# Designing a minibinder against a DUF4376 protein

The target is the DUF4376 domain-containing protein from *Bombella dulcis*.

Target sequence: MNGPYYVIVDTDSRMTATCCGPLNATGKGYIPVSEKDYQTLCRQPGPGAKINPDGTIASLDVIIPLSAKRDILAQTTPEKMASGVYFQPSRSTAPILFPTDSASYTNTLQQSLVVKLDEWEDGTPWTLPDGSTVPMTGQDVTALCKKITAYRNACQAHASDISRQLDKGDDADITAGWPDNH

Starting binder sequence: SKEELRELIRQLRRSAEEVRRQARNPELRGKSITVSFEGQVMNGLLTEEGVEAVLDWIEEQIEQLRERIRQ

Backbone model:
């Protein structure tokens, strides 16, 4: 292990490169660092590390193992799918949050079949999780069902996109890009 | 010898071309490249600033070798 050790920073003091070796830091922007800090900085996954002028580490990116990212994705996906969608029934004055968990989705599909069989009476009350009711037309039930299906499918598609990025070794942001439920 | 120094320059130029090649590859975004020379190890992020830092260092090494050849 061959010091001296250096880091090169941009104008915001964020790491862009690391260097080690004798006698060769003759350019501007090389900041001497300890061997321990050099080893830490070499493991950083991107330009998030920030370096003080004296060579000490001001901040680091959080390093999340790939297996932990996959576990987070597996937990996040059903939570997003079950987060609900906003939909405004034709007889309502504002959008209402409808549940999109698996049981609620199954029930909505079953009610859409009642509409398909021409057995739905317009104005039939729809019970929400808080116990309140909303009058629904057959067209409202069909539109709600389509919106829930589209939302759940979009969440699954996004999760698949993240999974592909993780399989390539990309540093995917698990929290970004999820479909808007509004 | 002068020919040995010229061969080191050729190696550094091949390394610079590899750095530029990887910098153009969108599949490598968020990754880094390592170049070693005469006991030095330079690791740059594949960002515009990180690539510039690595290429500037390579050019400094080449210029040091050219000066040794002229002496």
């Amino acid at each position: 292990m061959n010091g001296p050790y250096y880091v090169i920073v941009d104008t915001d003091s964020r790491m862009t490169a690391t260097c080690c070796g004798p006698l060769n830091a003759t350019g501007k922007g090389y900041i001497p660092v300890s061997e321990k800090d050099y080893q830490t900085l070499c493991r950083q996954p991107g330009p998030g590390a920030k370096i003080n002028p004296d060579g000490t580490i001001a901040s680091l990116d959080v390093i999340i193992p790939l297996s932990a990212k996959r576990d987070i994705l597996a937990q996040t996906t059903p939570e997003k799918m079950a987060s609900g969608v906003y939909f405004q029934p034709s007889r309502s004055t504002a959008p209402i949050l409808f549940p999109t968990d698996s049981a609620s989705y199954t029930n909505t599909l079953q009610q859409s079949l009642v509409v398909k069989l021409d057995e739905w009476e317009d104005g039939t009350p729809w019970t929400l999780p808080d116990g309140s009711t909303v009058p629904m037309t057959g067209q409202d039930v069909t539109a709600l069902c389509k919106k829930i299906t589209a939302y759940r499918n979009a969440c699954q598609a996004h999760a698949s996109d993240i999974s592909r990025q993780l399989d390539k070794g990309d540093d995917a942001d698990i929290t970004a890009g999820w479909p808007d439920n509004h | 010898s002068k020919e040995e120094l010229r061969e080191l320059i050729r190696q550094l130029r091949r390394s610079a071309e590899e750095v530029r090649r990887q910098a153009r590859n969108p599949e490598l975004r968020g990754k880094s490249i390592t170049v070693s020379f005469e006991g030095q190890v330079m690791n740059g992020l594949l960002t515009e600033e990180g690539v510039e830092a690595v290429l500037d260092w390579i050019e400094e090494q080449i210029e040091q070798l050219r000066e040794r050849i002229r002496q």

All structures and binding outcomes here come from computational prediction, and none has been measured.

## Mutant 1: Glu60Asn

Glu60Asn is predicted to bind about as well as the starting design, which remains the incumbent. The starting binder has no reliably modelled position on the target. In the mutant, Asn60 in the binder's second helix only grazes target Asn24 and Ala25, apparently too little to anchor it.

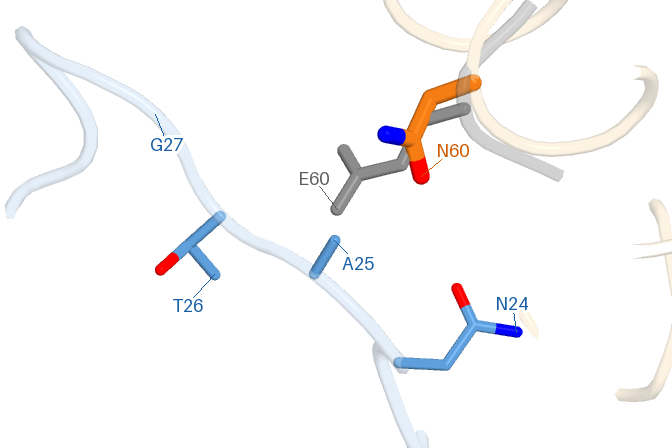
Glu60Asn near target Asn24 and Ala25, with the old side chain in gray, the new one in orange and target residues in blue. Throughout, dashed lines are the polar contacts of just the one model drawn; the text follows the consensus of the predictions, so the two can differ.

## Mutant 2: Gln40Glu/Leu45Phe

Gln40Glu/Leu45Phe comes out far ahead in the prediction and becomes the incumbent. Both positions lie in the binder's second strand, which now has a defined place on the target. Glu40 rests against target Gly21 and Leu23. Phe45 packs against target Met15, Thr16, Gly46 and Pro47, and forms a backbone hydrogen bond with Thr16. A broad aromatic ring plausibly suits this largely nonpolar patch, although the two substitutions cannot be credited separately here.

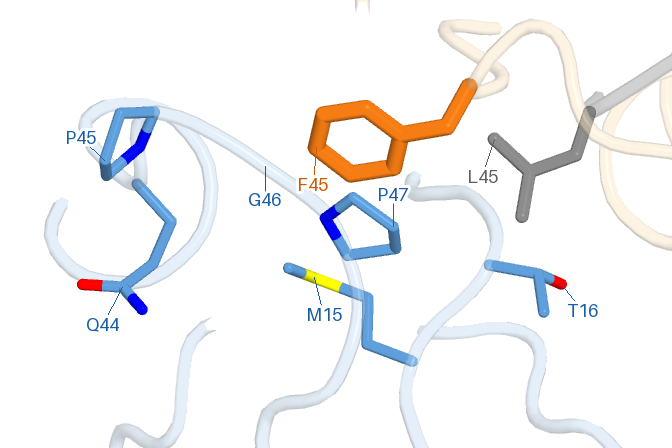
Leu45Phe beside target Met15, Thr16, Gly46 and Pro47.

## Mutant 3: Phe45Lys

With Phe45Lys, the binder is predicted to bind much more weakly, and the incumbent stands. The ring that lay against target Met15 and Pro47 is gone, and the model no longer places the binder with confidence. A flexible, charged side chain is probably a poor replacement for that flat hydrophobic surface.

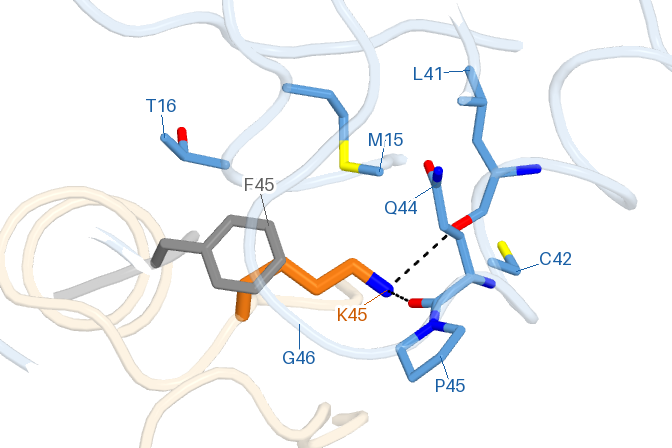
Phe45Lys with target Met15, Thr16, Pro45 and Gly46.

## Mutant 4: Asn43Arg/Glu49Ala

Asn43Arg/Glu49Ala outperforms the incumbent in silico and replaces it. Arg43, in the second strand, keeps the backbone hydrogen bond that asparagine made with target Thr18. Ala49, in the second helix, touches target Thr16 as glutamate did. These unchanged contacts do not explain the gain, and either substitution or both could be responsible.

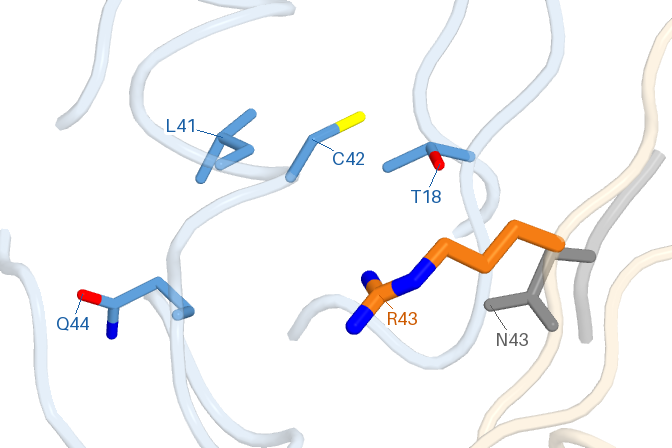
Asn43Arg near target Thr18, Leu41, Cys42 and Gln44.

## Mutant 5: Glu40Asn/Met42Ile

Glu40Asn/Met42Ile is predicted to bind more tightly, so both substitutions are carried forward. In the incumbent, Glu40 lies against target Pro22 and Leu23. Asn40 instead packs against Gly21 and Leu23, and hydrogen-bonds to Asn24 and the Leu23 backbone. Two residues along the strand, Ile42 retains methionine's contact with target Cys19 while exchanging Ile8 for Ala17.

Nearby, binder Arg43 gains a hydrogen bond to the backbone of target Cys42, and binder Ala53 and Trp57 meet target Ile8 and Cys19, respectively. Isoleucine's β-branched side chain favors strand conformations and may help the surfaces fit, but its share of the gain is unknown.

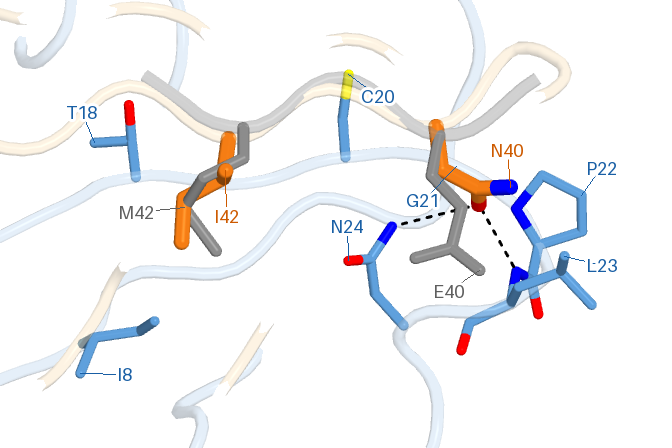
Glu40Asn/Met42Ile with target Ile8, Thr18 and the stretch from Cys20 to Asn24.

## Mutant 6: Glu60Ala

The prediction for Glu60Ala is essentially unchanged, and the incumbent is kept. Binder Glu60 packs against target Lys28, whereas the short alanine only brushes Ala25. Although glutamate and lysine carry opposite charges, their contact seems to contribute little.

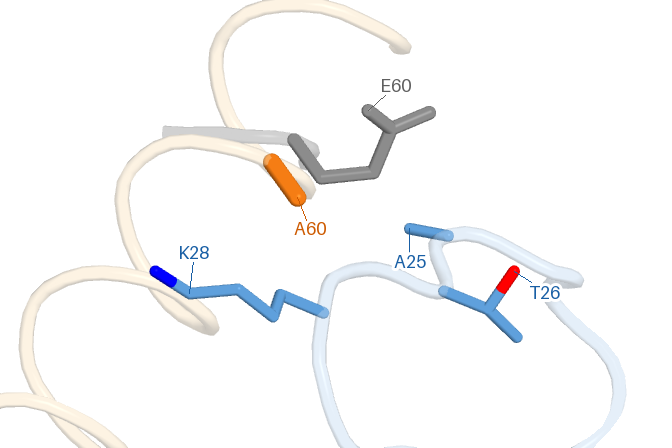
Glu60Ala near target Ala25, Thr26 and Lys28.

## Mutant 7: Glu63Ala

Glu63Ala performs on a par with the incumbent in silico and is not adopted. Neither side chain at this position in the second helix makes a persistent contact with the target, so removing the charge probably leaves the interface undisturbed.

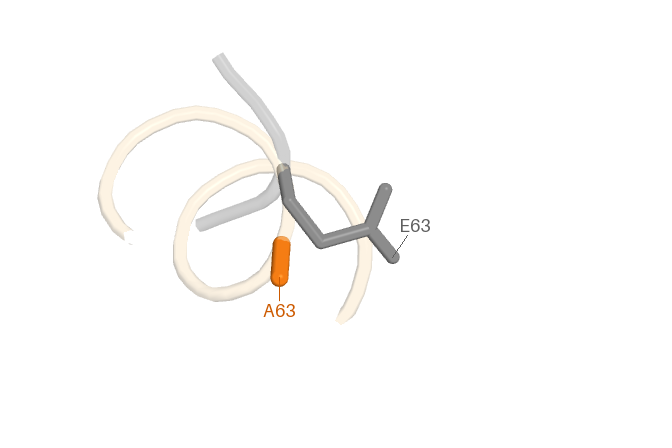
Glu63Ala, with no target residue close enough to be shown.

## Mutant 8: Glu17Ala/Lys31Val

Glu17Ala/Lys31Val comes out level in the prediction, leaving the incumbent in place. Position 17, in the binder's first helix, has no lasting target contact as either residue. In the first strand, Val31 reaches target Pro65, which lysine did not, but binder Thr47 loses its own contact there.

Binder Glu27 gains a salt bridge with target Arg70, and binder Glu60 meets target Ala25. Meanwhile, binder Arg29 loses its salt bridge with target Asp71 and its packing against Ala68. The gains and losses may simply cancel.

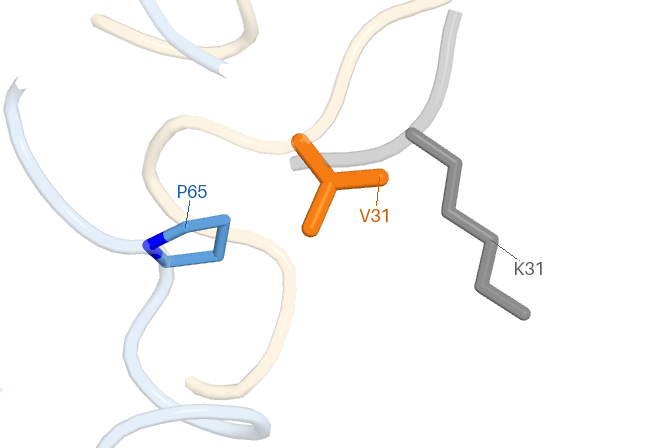
Lys31Val beside target Pro65.

## Mutant 9: Pro26Val/Asn40Arg

Predicted binding is much the same for Pro26Val/Asn40Arg, and neither substitution is retained. In a binder loop, Pro26 only skims target Asp71, whereas Val26 packs against Gln75. Arg40 keeps the contact with target Gly21 but gives up asparagine's interactions with Leu23 and Asn24, and binder Arg29 parts from target Ala68. Either the Asn40 hydrogen bonds are worth little or the valine compensates for them.

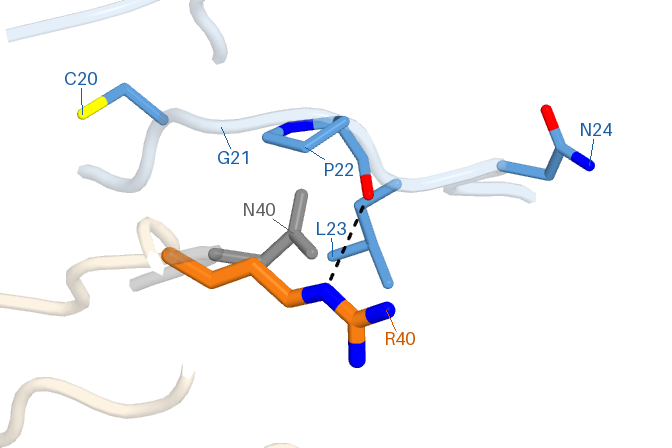
Asn40Arg alongside target Cys20 to Asn24.

## Mutant 10: Phe45Asp

Phe45Asp falls far behind the incumbent in the prediction and is discarded. Asp45 preserves the backbone hydrogen bond with target Thr16 and still touches Gly46 and Pro47, but it no longer packs against Met15 or Thr16. Binder Arg29 also loses target Ala68 and Asp71, and binder Arg43 loses its bond to target Cys42. A new hydrogen bond from binder Gln64 to target Thr26 does not make up the difference.

Backbone pairing is thus not enough at position 45. As with lysine, the likely problem is a charged group where a hydrophobic ring covered the target.

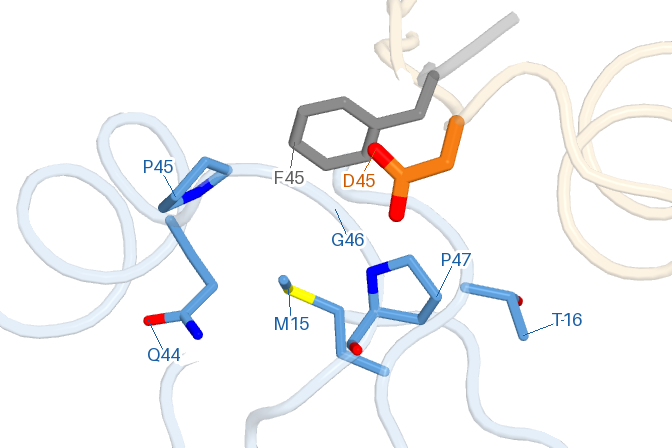
Phe45Asp beside target Met15, Thr16, Gly46 and Pro47.

## Mutant 11: Ala53Val/Gln64Asn

Ala53Val/Gln64Asn is predicted to bind neither better nor worse, so the incumbent stays. Both positions are in the second helix. Val53 packs against target Ile8 just as alanine does, while the shorter Asn64 loses glutamine's hydrogen bond to the backbone of target Leu23. Binder Ala49 and Trp57 also lose touch with target Thr16 and Cys19, respectively. This face of the helix appears to tolerate small changes in fit.

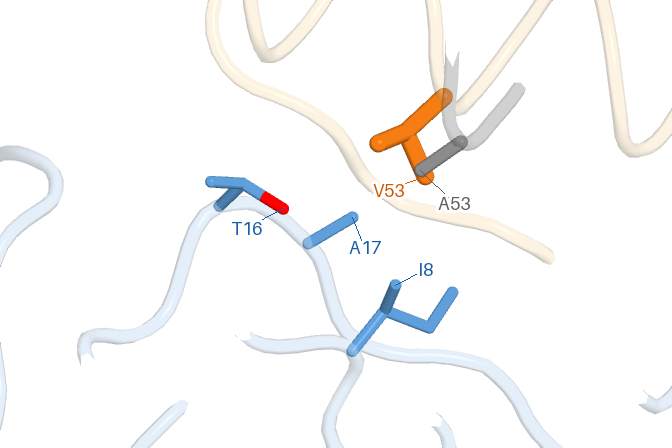
Ala53Val near target Ile8, Thr16 and Ala17.

## Mutant 12: Asn40Pro/Glu60Asp

In silico, Asn40Pro/Glu60Asp roughly matches the incumbent and does not displace it. Pro40 lacks asparagine's hydrogen bonds and only lightly touches target Cys20, Gly21 and Pro22. Asp60 trades packing against target Lys28 for a hydrogen bond to Tyr30. Since the mutants carrying arginine and proline at position 40 both hold level, the Asn40 hydrogen bonds look dispensable, though each mutant has a second change.

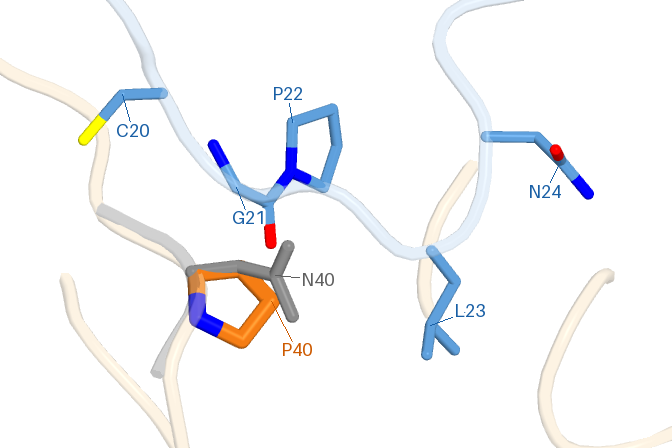
Asn40Pro alongside target Cys20, Gly21 and Pro22.

## Mutant 13: Ile42Ser/Phe45Ser

Ile42Ser/Phe45Ser underperforms by a wide margin in silico and is set aside. The substitutions remove the side chains that covered target Ala17 and Cys19 and the patch around Met15, and no dependable binding arrangement remains. Small, polar serines presumably cannot supply that hydrophobic packing. Replacing Phe45 alone can be just as damaging, so this mutant does not establish how much Ile42 matters.

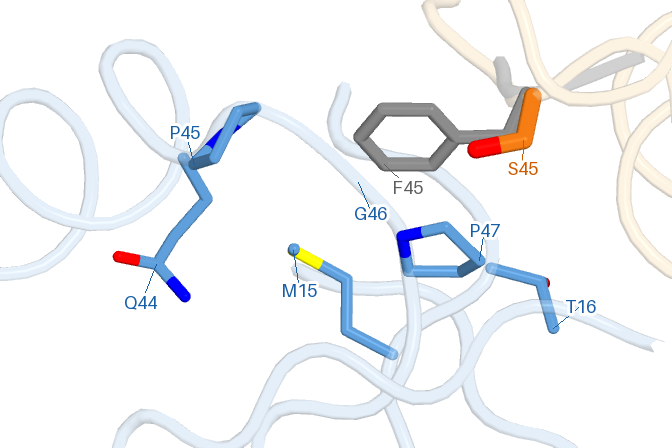
Phe45Ser near target Met15, Thr16, Gly46 and Pro47, with the mutant laid onto the earlier design's pose.

## Mutant 14: Gly30Leu

Gly30Leu makes no appreciable difference to predicted binding and is not carried forward. Gly30, in the first strand, has only marginal contact with target Pro45, whereas leucine packs against target Ile64 and Ile72. Binder Pro26 also gains contact with target Gln75. However, binder Trp57 loses target Tyr30, and binder Glu27 comes close to the like-charged target Glu79. These costs may offset the added hydrophobic contact.

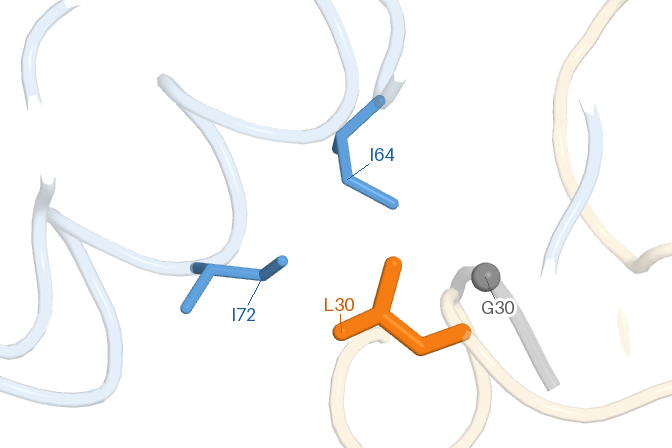
Gly30Leu beside target Ile64 and Ile72, with the old binder laid onto the new pose.

## Mutant 15: Arg43Ser/Phe45Leu

Arg43Ser/Phe45Leu is predicted to bind far worse than the incumbent, which is retained. The backbone hydrogen bonds with target Thr18 and Thr16 both survive. Ser43, however, lacks arginine's hydrogen bonds to the backbone of target Cys42 and Gln44. Leu45 still packs against target Thr16, Gly46 and Pro47 but misses Met15, and binder Thr47 loses target Pro65.

The two effects cannot be separated. Still, leucine also occupies position 45 in the poorly placed starting design, which suggests that hydrophobicity without the ring's breadth is insufficient.

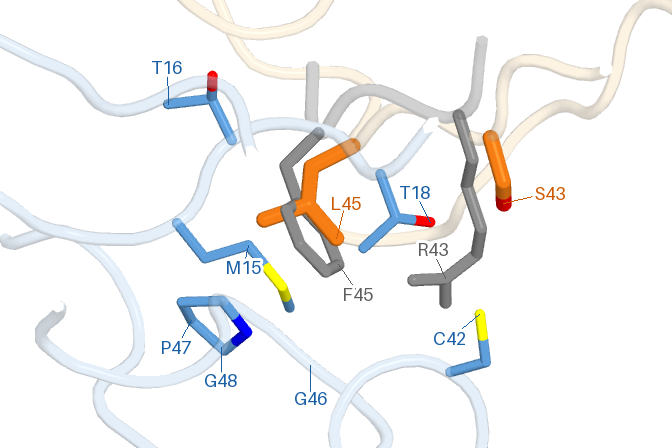
Arg43Ser/Phe45Leu with target Met15, Thr16, Thr18, Cys42, Gly46 and Pro47.

## Mutant 16: Val41Ile

Val41Ile ties with the incumbent in the prediction, and valine is kept. Both residues pack against target Cys20 and pair with it through a backbone hydrogen bond. Both are also β-branched and well suited to a strand, and the extra carbon finds no new partner.

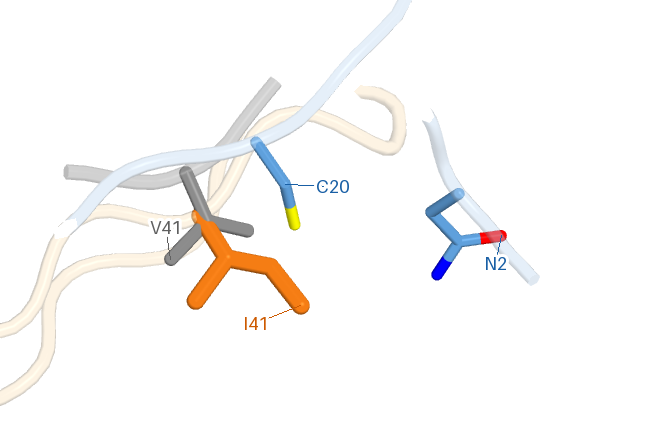
Val41Ile near target Asn2 and Cys20.

## Mutant 17: Phe37Val

Phe37Val is predicted to bind better and takes over as the incumbent. Neither residue at this position in the first strand has a stable contact with the target, so the effect is presumably indirect. Binder Phe45 gains packing against target Pro45, binder Glu60 hydrogen-bonds to the backbone of target Ala25, and binder Gln64 packs against target Asn24. Binder Asn40 meanwhile loses its contacts with target Gly21 and Leu23. The smaller side chain may let the binder's strands and helix settle differently.

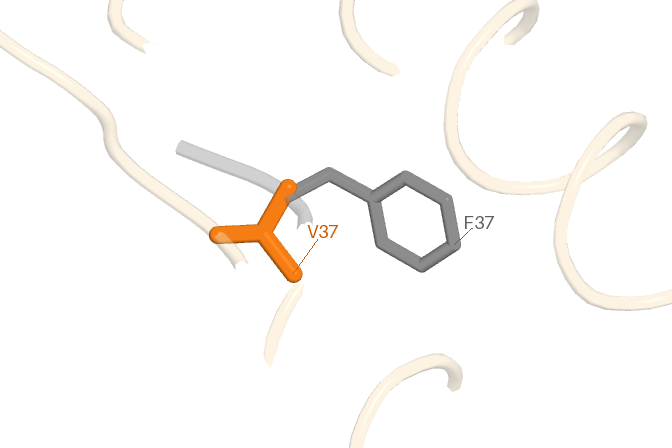
Phe37Val, with no target residue near enough to be drawn.

## Mutant 18: Ala49Asp

Ala49Asp leaves predicted binding about where it was and is not adopted. Asp49 touches target Thr16 as alanine does, but it brings a negative charge near target Asp10, and binder Glu60 loses its bond to target Ala25. This tolerance of an acid hints that the gain in mutant 4 owed more to Arg43 than to removing Glu49, without proving it.

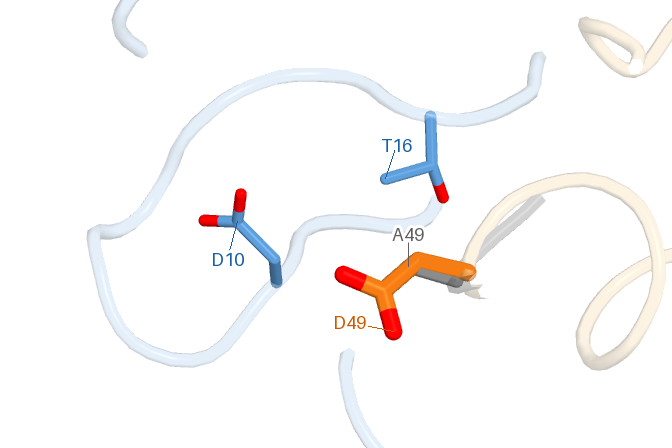
Ala49Asp near target Asp10 and Thr16.

## The resulting design

The best design overall is mutant 17, which differs from the start by Phe37Val/Gln40Asn/Met42Ile/Asn43Arg/Leu45Phe/Glu49Ala. It is predicted to bind far more tightly than the starting design, with a confidently modelled interface.

Final binder sequence: SKEELRELIRQLRRSAEEVRRQARNPELRGKSITVSVEGNVIRGFLTEAGVEAVLDWIEEQIEQLRERIRQ

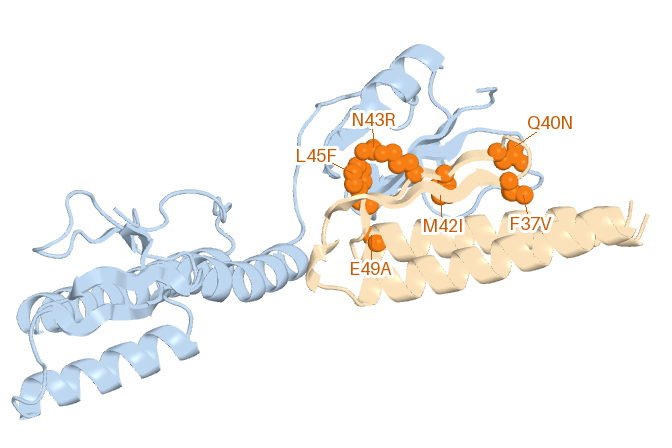
The whole final complex, with the target in pale blue, the binder in pale orange and the side chains that differ from the start as orange spheres.

## What the target wants from a binder

The predictions favor a binder strand that pairs with the target's strand, with binder positions 41, 43 and 45 making backbone hydrogen bonds to target Cys20, Thr18 and Thr16. The clearest side-chain preference is for phenylalanine at 45, covering target Met15, Thr16 and the Pro45 to Pro47 loop. Valine or isoleucine suits position 41. The best design also has a hydrophobic isoleucine at 42 against target Ala17 and Cys19, and a long arginine at 43 reaching the backbone of target Cys42 and Gln44, although neither is tested alone.

Around this core, the binder's second helix lays Ala49, Ala53 and Trp57 against target Thr16, Ile8 and Cys19, while its Glu60 and Gln64 bond to the backbone of target Ala25 and Asn24. Binder Arg29 forms a salt bridge with target Asp71, and binder Glu27 and Thr47 touch target Gln75 and Pro65. Positions 40, 49, 60 and 63 appear permissive, and valine is favored over phenylalanine at 37, away from the interface.

Above all, the predictions argue against charged residues at 45, and every mutant that replaces its ring fares much worse. They also give no reason to expect tighter binding from extra peripheral contacts that come at the expense of existing ones.